Scientist: The surface this nanobody covers is a short helix and its neighbouring loops on EthA, an FAD-containing monooxygenase from Bradyrhizobium altum.

The target sequence is: MDFRERISYRGVMIEGMPNMAYTQGYFRSSWTLRCDLVCDWVCRLLAHMREHGHAEVRPIVAAADAGMQRLSWIEADNFNAGYVLRAQDAMFGQGDRQPWRHDMEYAEERVALTAASLQDDALAYR

The starting nanobody is: DVQLQASGGGSVQAGGSLRLSCVASQNLPDNVLMGWYRQVPGSQRERVALIARDVTEYAGSVEGRFTISRDNAKNSIYLQMNNLKPEDSAVYYCRALYYRDYWGQGTQVTVSS

Predicted structure:
């Protein structure tokens, strides 16, 4: 499976990969602020799964998003580190729309992640 | 493509109120991030208020004076601006983060001392 062909779900999970979440800090803000948001979201996801008897969750591209444009893992205007630029070709990407796009801005992500529905067509539960 | 139309700007005396409106050209899900930003010539555009579903966020300088709201039936968000100050004078832009980042043309707010 080619990891580079996959896209991020909200900057937290990876398309098609079950029961996996990752954490990535902000390049322009405190690193730990994003980690807190991700951890809070994962805890809410696990609670939702427990309540509904789900053992597995994976992001899937819904039919409505099938035509979205694939973008680089991190948009160039969000970072200036040479090692991040060199890693772009080896990483998964993101989409051009929610929930497949992440903003890398704390205030925006706090609102978006807090408002995100866990009953989401882009999330497949088993 | 989503088009956003901002309106409701104008001139007002300090202490006055204005209500901005932003209408989207199509129905957007209620959890789509929308908001208001403002810009004074020569400065970077700054966040004023954000909304998605029932979650809101305000810049510290406007908290308690401004209220963002949403009317899903009209595909609109609003910014109620009370107790306006001269430093609130700016062009106000609405934004929706949906397929991509969509911005309105802006509406001028001018507050006289």
């Amino acid at each position: 499976m080619d990891f580079r062909e996959r896209i991020s779900y909200r900057g937290v999970m990876i398309e098609g990969m079950p029961n996996m979440a990752y954490t990535q800090g902000y390049f322009r803000s405190s690193w730990t602020l994003r980690c807190d948001l991700v951890c809070d979201w994962v805890c809410r996801l696990l609670a939702h799964m427990r309540e509904h008897g789900h053992a597995e969750v994976r992001p899937i591209v819904a039919a409505a998003d099938a035509g979205m444009q694939r973008l680089s893992w991190i948009e160039a205007d969000n970072f200036n580190a040479g090692y991040v630029l060199r890693a772009q070709d080896a990483m998964f990407g993101q989409g051009d729309r929610q929930p497949w796009r992440h903003d890398m801005e704390y205030a925006e992500e706090r609102v978006a992640l807090t408002a995100a529905s866990l009953q989401d067509d882009a999330l497949a539960y088993r | 493509d989503v088009q956003l139309q901002a309106s409701g700007g104008g001139s007002v005396q300090a202490g006055g109120s204005l209500r901005l409106s932003c209408v989207a050209s199509q129905n957007l899900p209620d959890n789509v991030l929308m908001g208001w930003y403002r810009q004074v010539p020569g400065s970077q555009r700054e966040r004023v208020a954000l909304i998605a579903r029932d979650v809101t966020e305000y810049a510290g300088s406007v908290e308690g004076r401004f209220t963002i709201s949403r009317d899903n039936a009209k595909n609109s968000i609003y910014l109620q601006m009370n107790n306006l100050k001269p430093e609130d004078s700016a062009v106000y832009y609405c934004r929706a983060l949906y397929y991509r980042d969509y911005w309105g043309q802006g509406t001028q707010v001018t507050v006289s001392s």

Numbering runs sequentially along each chain, without an antibody scheme. How do they meet?

Colleague: Binder L33 and L50 rest against the target helix at E108 and V111. Binder Y37 and R95 engage target E108, binder E57 pairs with target R110, and CDR3 reaches the loop at target R97 and Q98. All structures and changes in binding here are computed, not measured. The reference is the best design so far, initially this one.

Scientist: Is L33→Q, in CDR1, likely to make the binder stickier?

Colleague: No, likely far less sticky. Leucine lies against target E108 and V111, whereas the glutamine mutant has no reliable pose. A polar amide presumably makes a poor neighbour for valine.

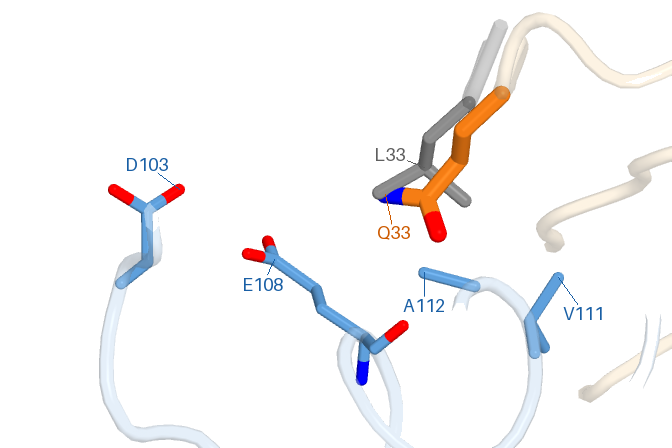
L33→Q near target E108 and V111, with the old side chain gray, the new one orange and target residues blue. Dashes in these pictures mark polar contacts in a single prediction; the description keeps to bonds found in a majority of the models.

Scientist: How does L33→R compare with the reference?

Colleague: It probably underperforms by a wide margin, again without a dependable pose. Arginine could in principle pair with target E108, but its long, charged side chain seems a poor replacement for leucine's hydrophobic contact.

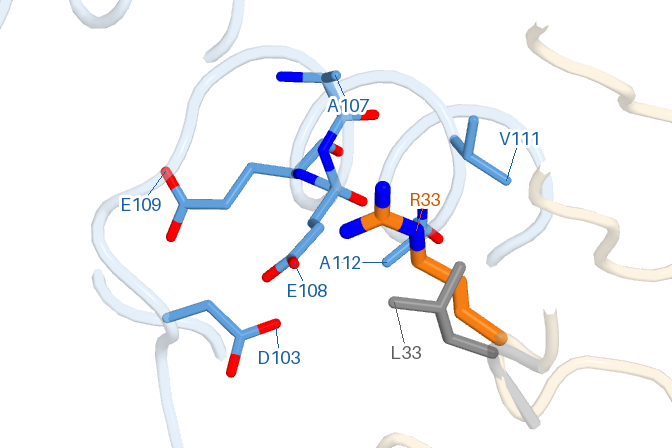
L33→R laid onto the reference pose, near target D103, E108 and V111.

Scientist: Would L50→W in CDR2, with Y99→G in CDR3, outcompete the reference?

Colleague: No, plausibly it would lose heavily. Binder L50 nestles against target A107, E108 and V111, and binder Y99 against target R97. The mutant has no convincing placement. Tryptophan may crowd the helix while glycine removes a ring, but the effects cannot be separated.

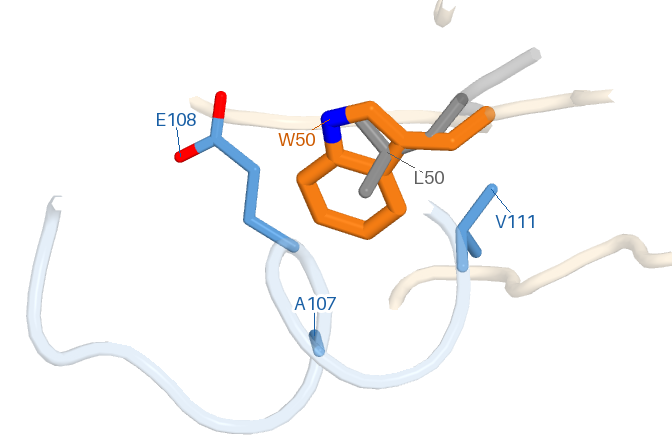
L50→W beside target A107, E108 and V111.

Scientist: Does R100→K, in CDR3, make it stickier?

Colleague: No, binding is likely unchanged. Arginine grazes target D96, and lysine grazes target R97. One marginal positive side chain replaces another.

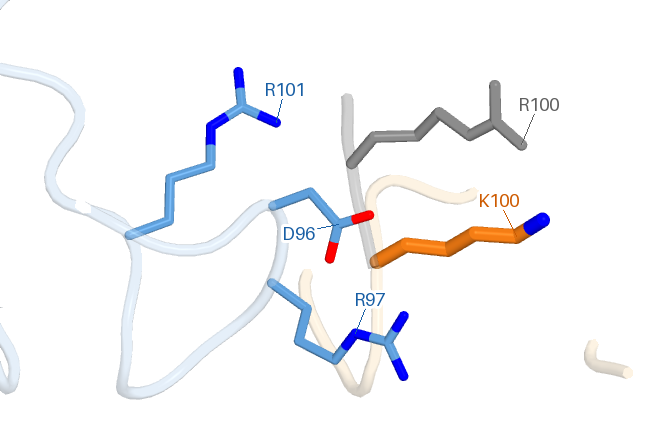
R100→K near target D96 and R97.

Scientist: Evaluate R95→G, also in CDR3.

Colleague: It probably falls far below the reference. Glycine cannot make arginine's salt bridge to target E108, and no trustworthy pose emerges. That pairing may be an anchor, though glycine could also loosen the loop.

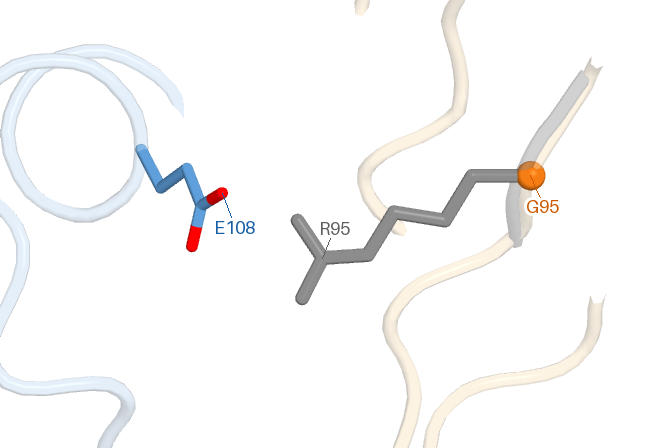
R95→G laid onto the reference pose, near target E108.

Scientist: Would L33→Y beat the reference?

Colleague: No, plausibly it would lose. Tyrosine touches target E108 and V111 just as leucine does, so the contacts don't explain the drop. Perhaps the ring fits less comfortably.

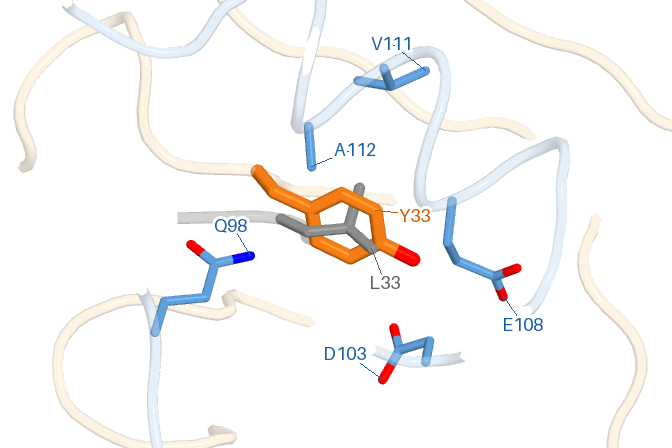
L33→Y beside target E108 and V111.

Scientist: Is L33→K likely to be stickier?

Colleague: No, likely less sticky. Lysine keeps the contact with target V111 and forms salt bridges with target D103 and E108, but binder L50 loses touch with target A107. Together, these mutants suggest that a compact hydrophobic fit at binder position 33 matters more than added charge pairs.

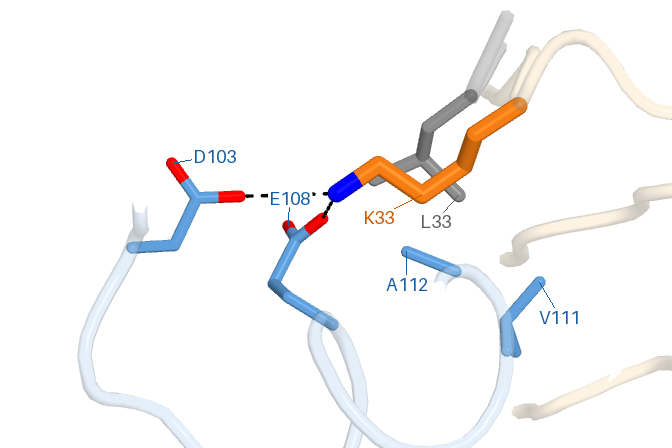
L33→K among target D103, E108 and V111.

Scientist: How does T56→S, in CDR2, measure up?

Colleague: It probably matches the reference. The hydrogen bond to target R110 comes from the binder's backbone, so serine keeps it. Binder L50 slips off target V111 at no evident cost.

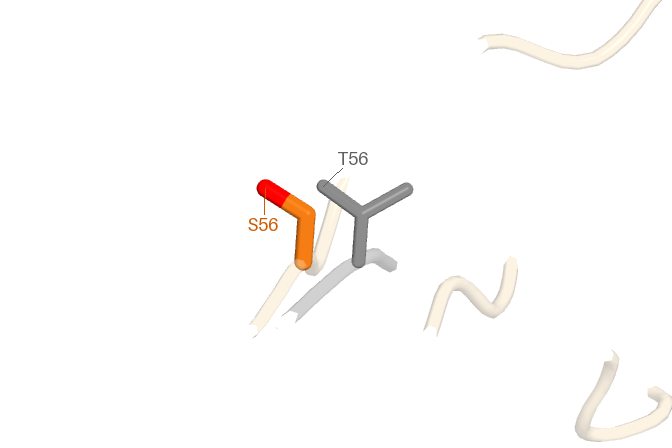
T56→S, with no target residue close enough to be drawn.

Scientist: Would L50→D win against the reference?

Colleague: No, plausibly it would lose by a long way, and its pose is uncertain. Aspartate would put a negative charge beside target E108 and strip hydrophobic cover from target A107 and V111, either of which could explain this.

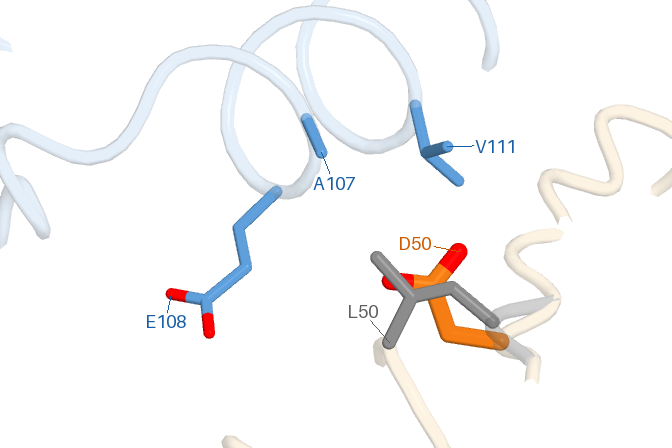
L50→D laid onto the reference pose, beside target A107, E108 and V111.

Scientist: Does E57→D, in CDR2, increase stickiness?

Colleague: Yes, it is likely stickier, and becomes the reference. Both acids touch target A107 and form a salt bridge with target R110, so the contacts leave the gain unexplained. The shorter side chain may give up less freedom on pairing.

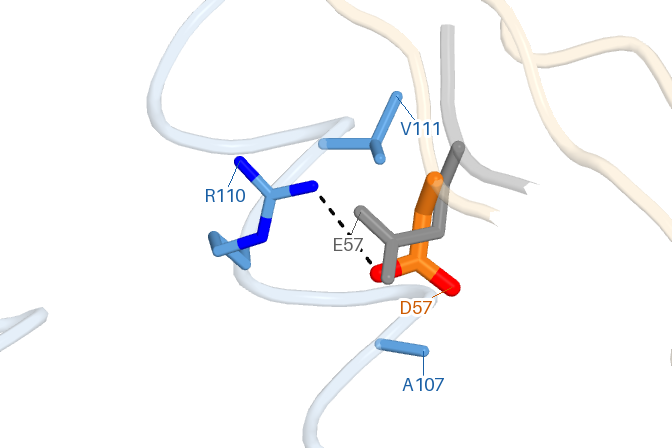
E57→D near target A107 and R110.

Scientist: Evaluate N31→D in CDR1 together with L97→Y in CDR3.

Colleague: The pair probably outperforms the reference, and both are carried forward. Binder position 31 trades contact with target A115 for a hydrogen bond to the backbone of target S117. At binder position 97, leucine touches only target Q98, while tyrosine lies against target Q98, D103 and M104, hydrogen-bonding to the first two. Binder V55 also replaces binder R53 against target A115. A ring with a polar tip seems suited to that mixed loop surface, but neither substitution can take sole credit.

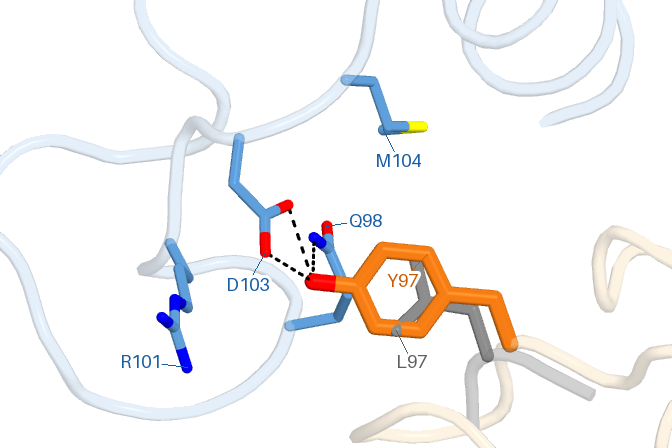
L97→Y among target Q98, D103 and M104.

Scientist: Would Y97→A outcompete this new reference?

Colleague: No, plausibly it would lose. Alanine only brushes target Q98, giving up tyrosine's packing and hydrogen bonds, and binder Y99 loses its backbone hydrogen bond to Q98. This supports a role for tyrosine, though it doesn't compare it with leucine.

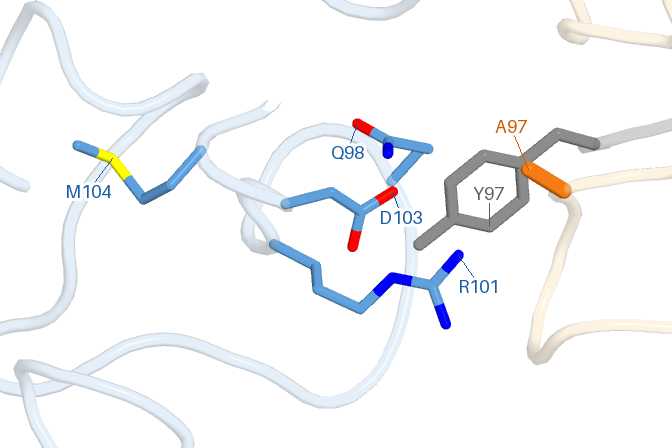
Y97→A near target Q98, D103 and M104.

Scientist: Are I51→M and D57→Y, both in CDR2, likely to make it stickier?

Colleague: No, likely less sticky. Binder position 51 skims target V111 either way, while tyrosine at 57 exchanges the salt bridge with target R110 for contact with target A107. Binder L50 and V55 lose helix contacts, although binder R47 gains a salt bridge to target E108 and binder R53 returns to target A115. The lost R110 pairing is a reasonable suspect, but it isn't isolated.

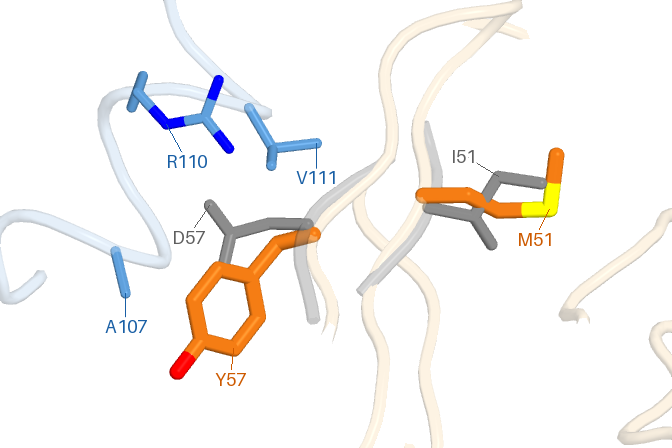
D57→Y and I51→M near target A107, R110 and V111.

Scientist: How does Y99→G fare alone?

Colleague: It probably underperforms the reference. Tyrosine rests on target R97 and shares a backbone hydrogen bond with target Q98, whereas glycine hardly reaches that loop. Binder Y97 also loses its hydrogen bond to target Q98 and its packing against target D103, suggesting that the tyrosines steady each other.

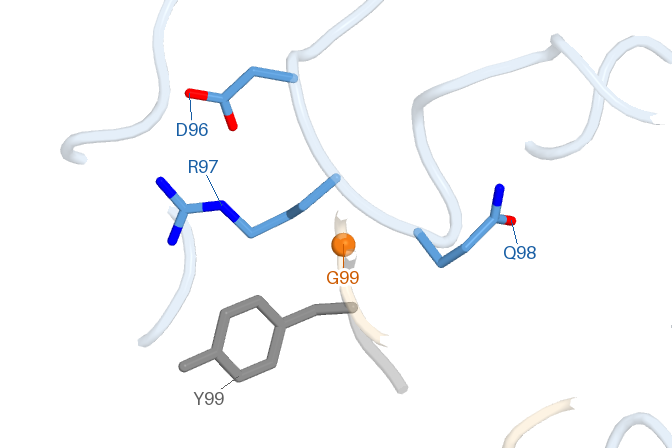
Y99→G near target D96, R97 and Q98.

Scientist: Would R100→Y beat the reference?

Colleague: Yes, plausibly it would, and it becomes the reference. Here the binder's arginine sits close to the like-charged target R97, while tyrosine settles against target D96 and R97. Binder L33 also gains contact with target M104, and binder R53 with target A115. Less repulsion and more packing could explain this, consistent with the still-positive lysine bringing no predicted gain earlier.

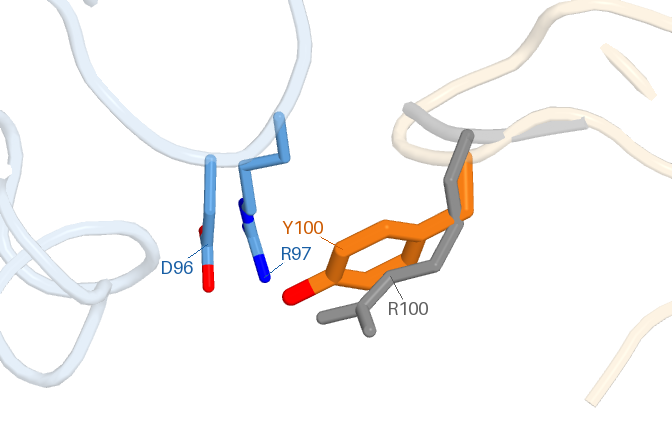
R100→Y beside target D96 and R97.

Scientist: Is I51→F likely to add stickiness?

Colleague: No, binding is likely unchanged, so the reference stays. Both side chains scarcely touch target V111, and binder R53 loses its packing against target A115 without apparent penalty.

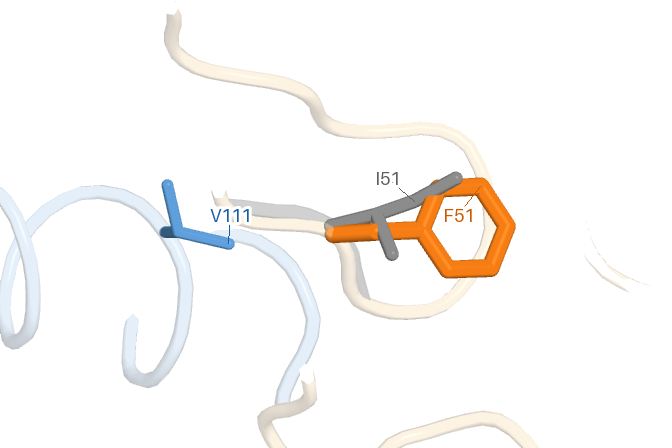
I51→F near target V111.

Scientist: Which design is best overall?

Colleague: The one carrying N31→D, E57→D, L97→Y and R100→Y. It is predicted to bind far better than the start, with a confidently modelled interface.

Its sequence is: DVQLQASGGGSVQAGGSLRLSCVASQNLPDDVLMGWYRQVPGSQRERVALIARDVTDYAGSVEGRFTISRDNAKNSIYLQMNNLKPEDSAVYYCRAYYYYDYWGQGTQVTVSS

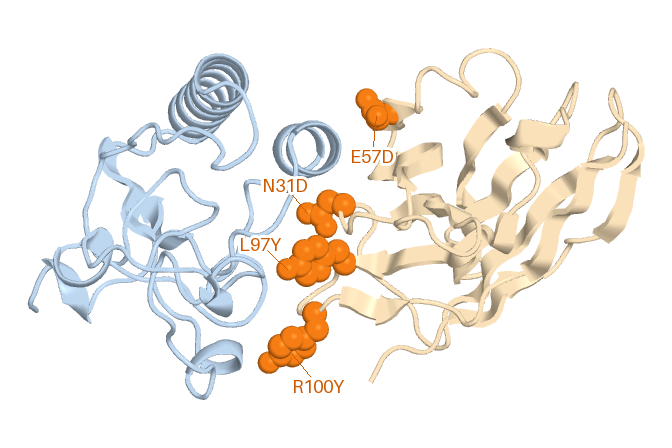
The final complex, with the target pale blue, the binder pale orange and side chains that differ from the start as orange spheres.

Scientist: What does this target want from a binder?

Colleague: Along the target helix, the predictions favor compact hydrophobic side chains, leucines at binder 33 and 50, covering target V111 and its neighbours. They favor opposite charges alongside: binder R95 for target E108, and a short acid at binder 57 for target R110. Against the target loop from D96 to M104, they favor tyrosines at binder 97, 99 and 100. Binder D31 reaches target S117, though its own contribution is unknown, while binder 51 and 56 tolerate the single substitutions tried. The things to avoid are polar, charged or bulky replacements at binder 33, an acid at 50, a positive charge at 100 beside target R97, and stripping away the side chains at 95, 97 or 99.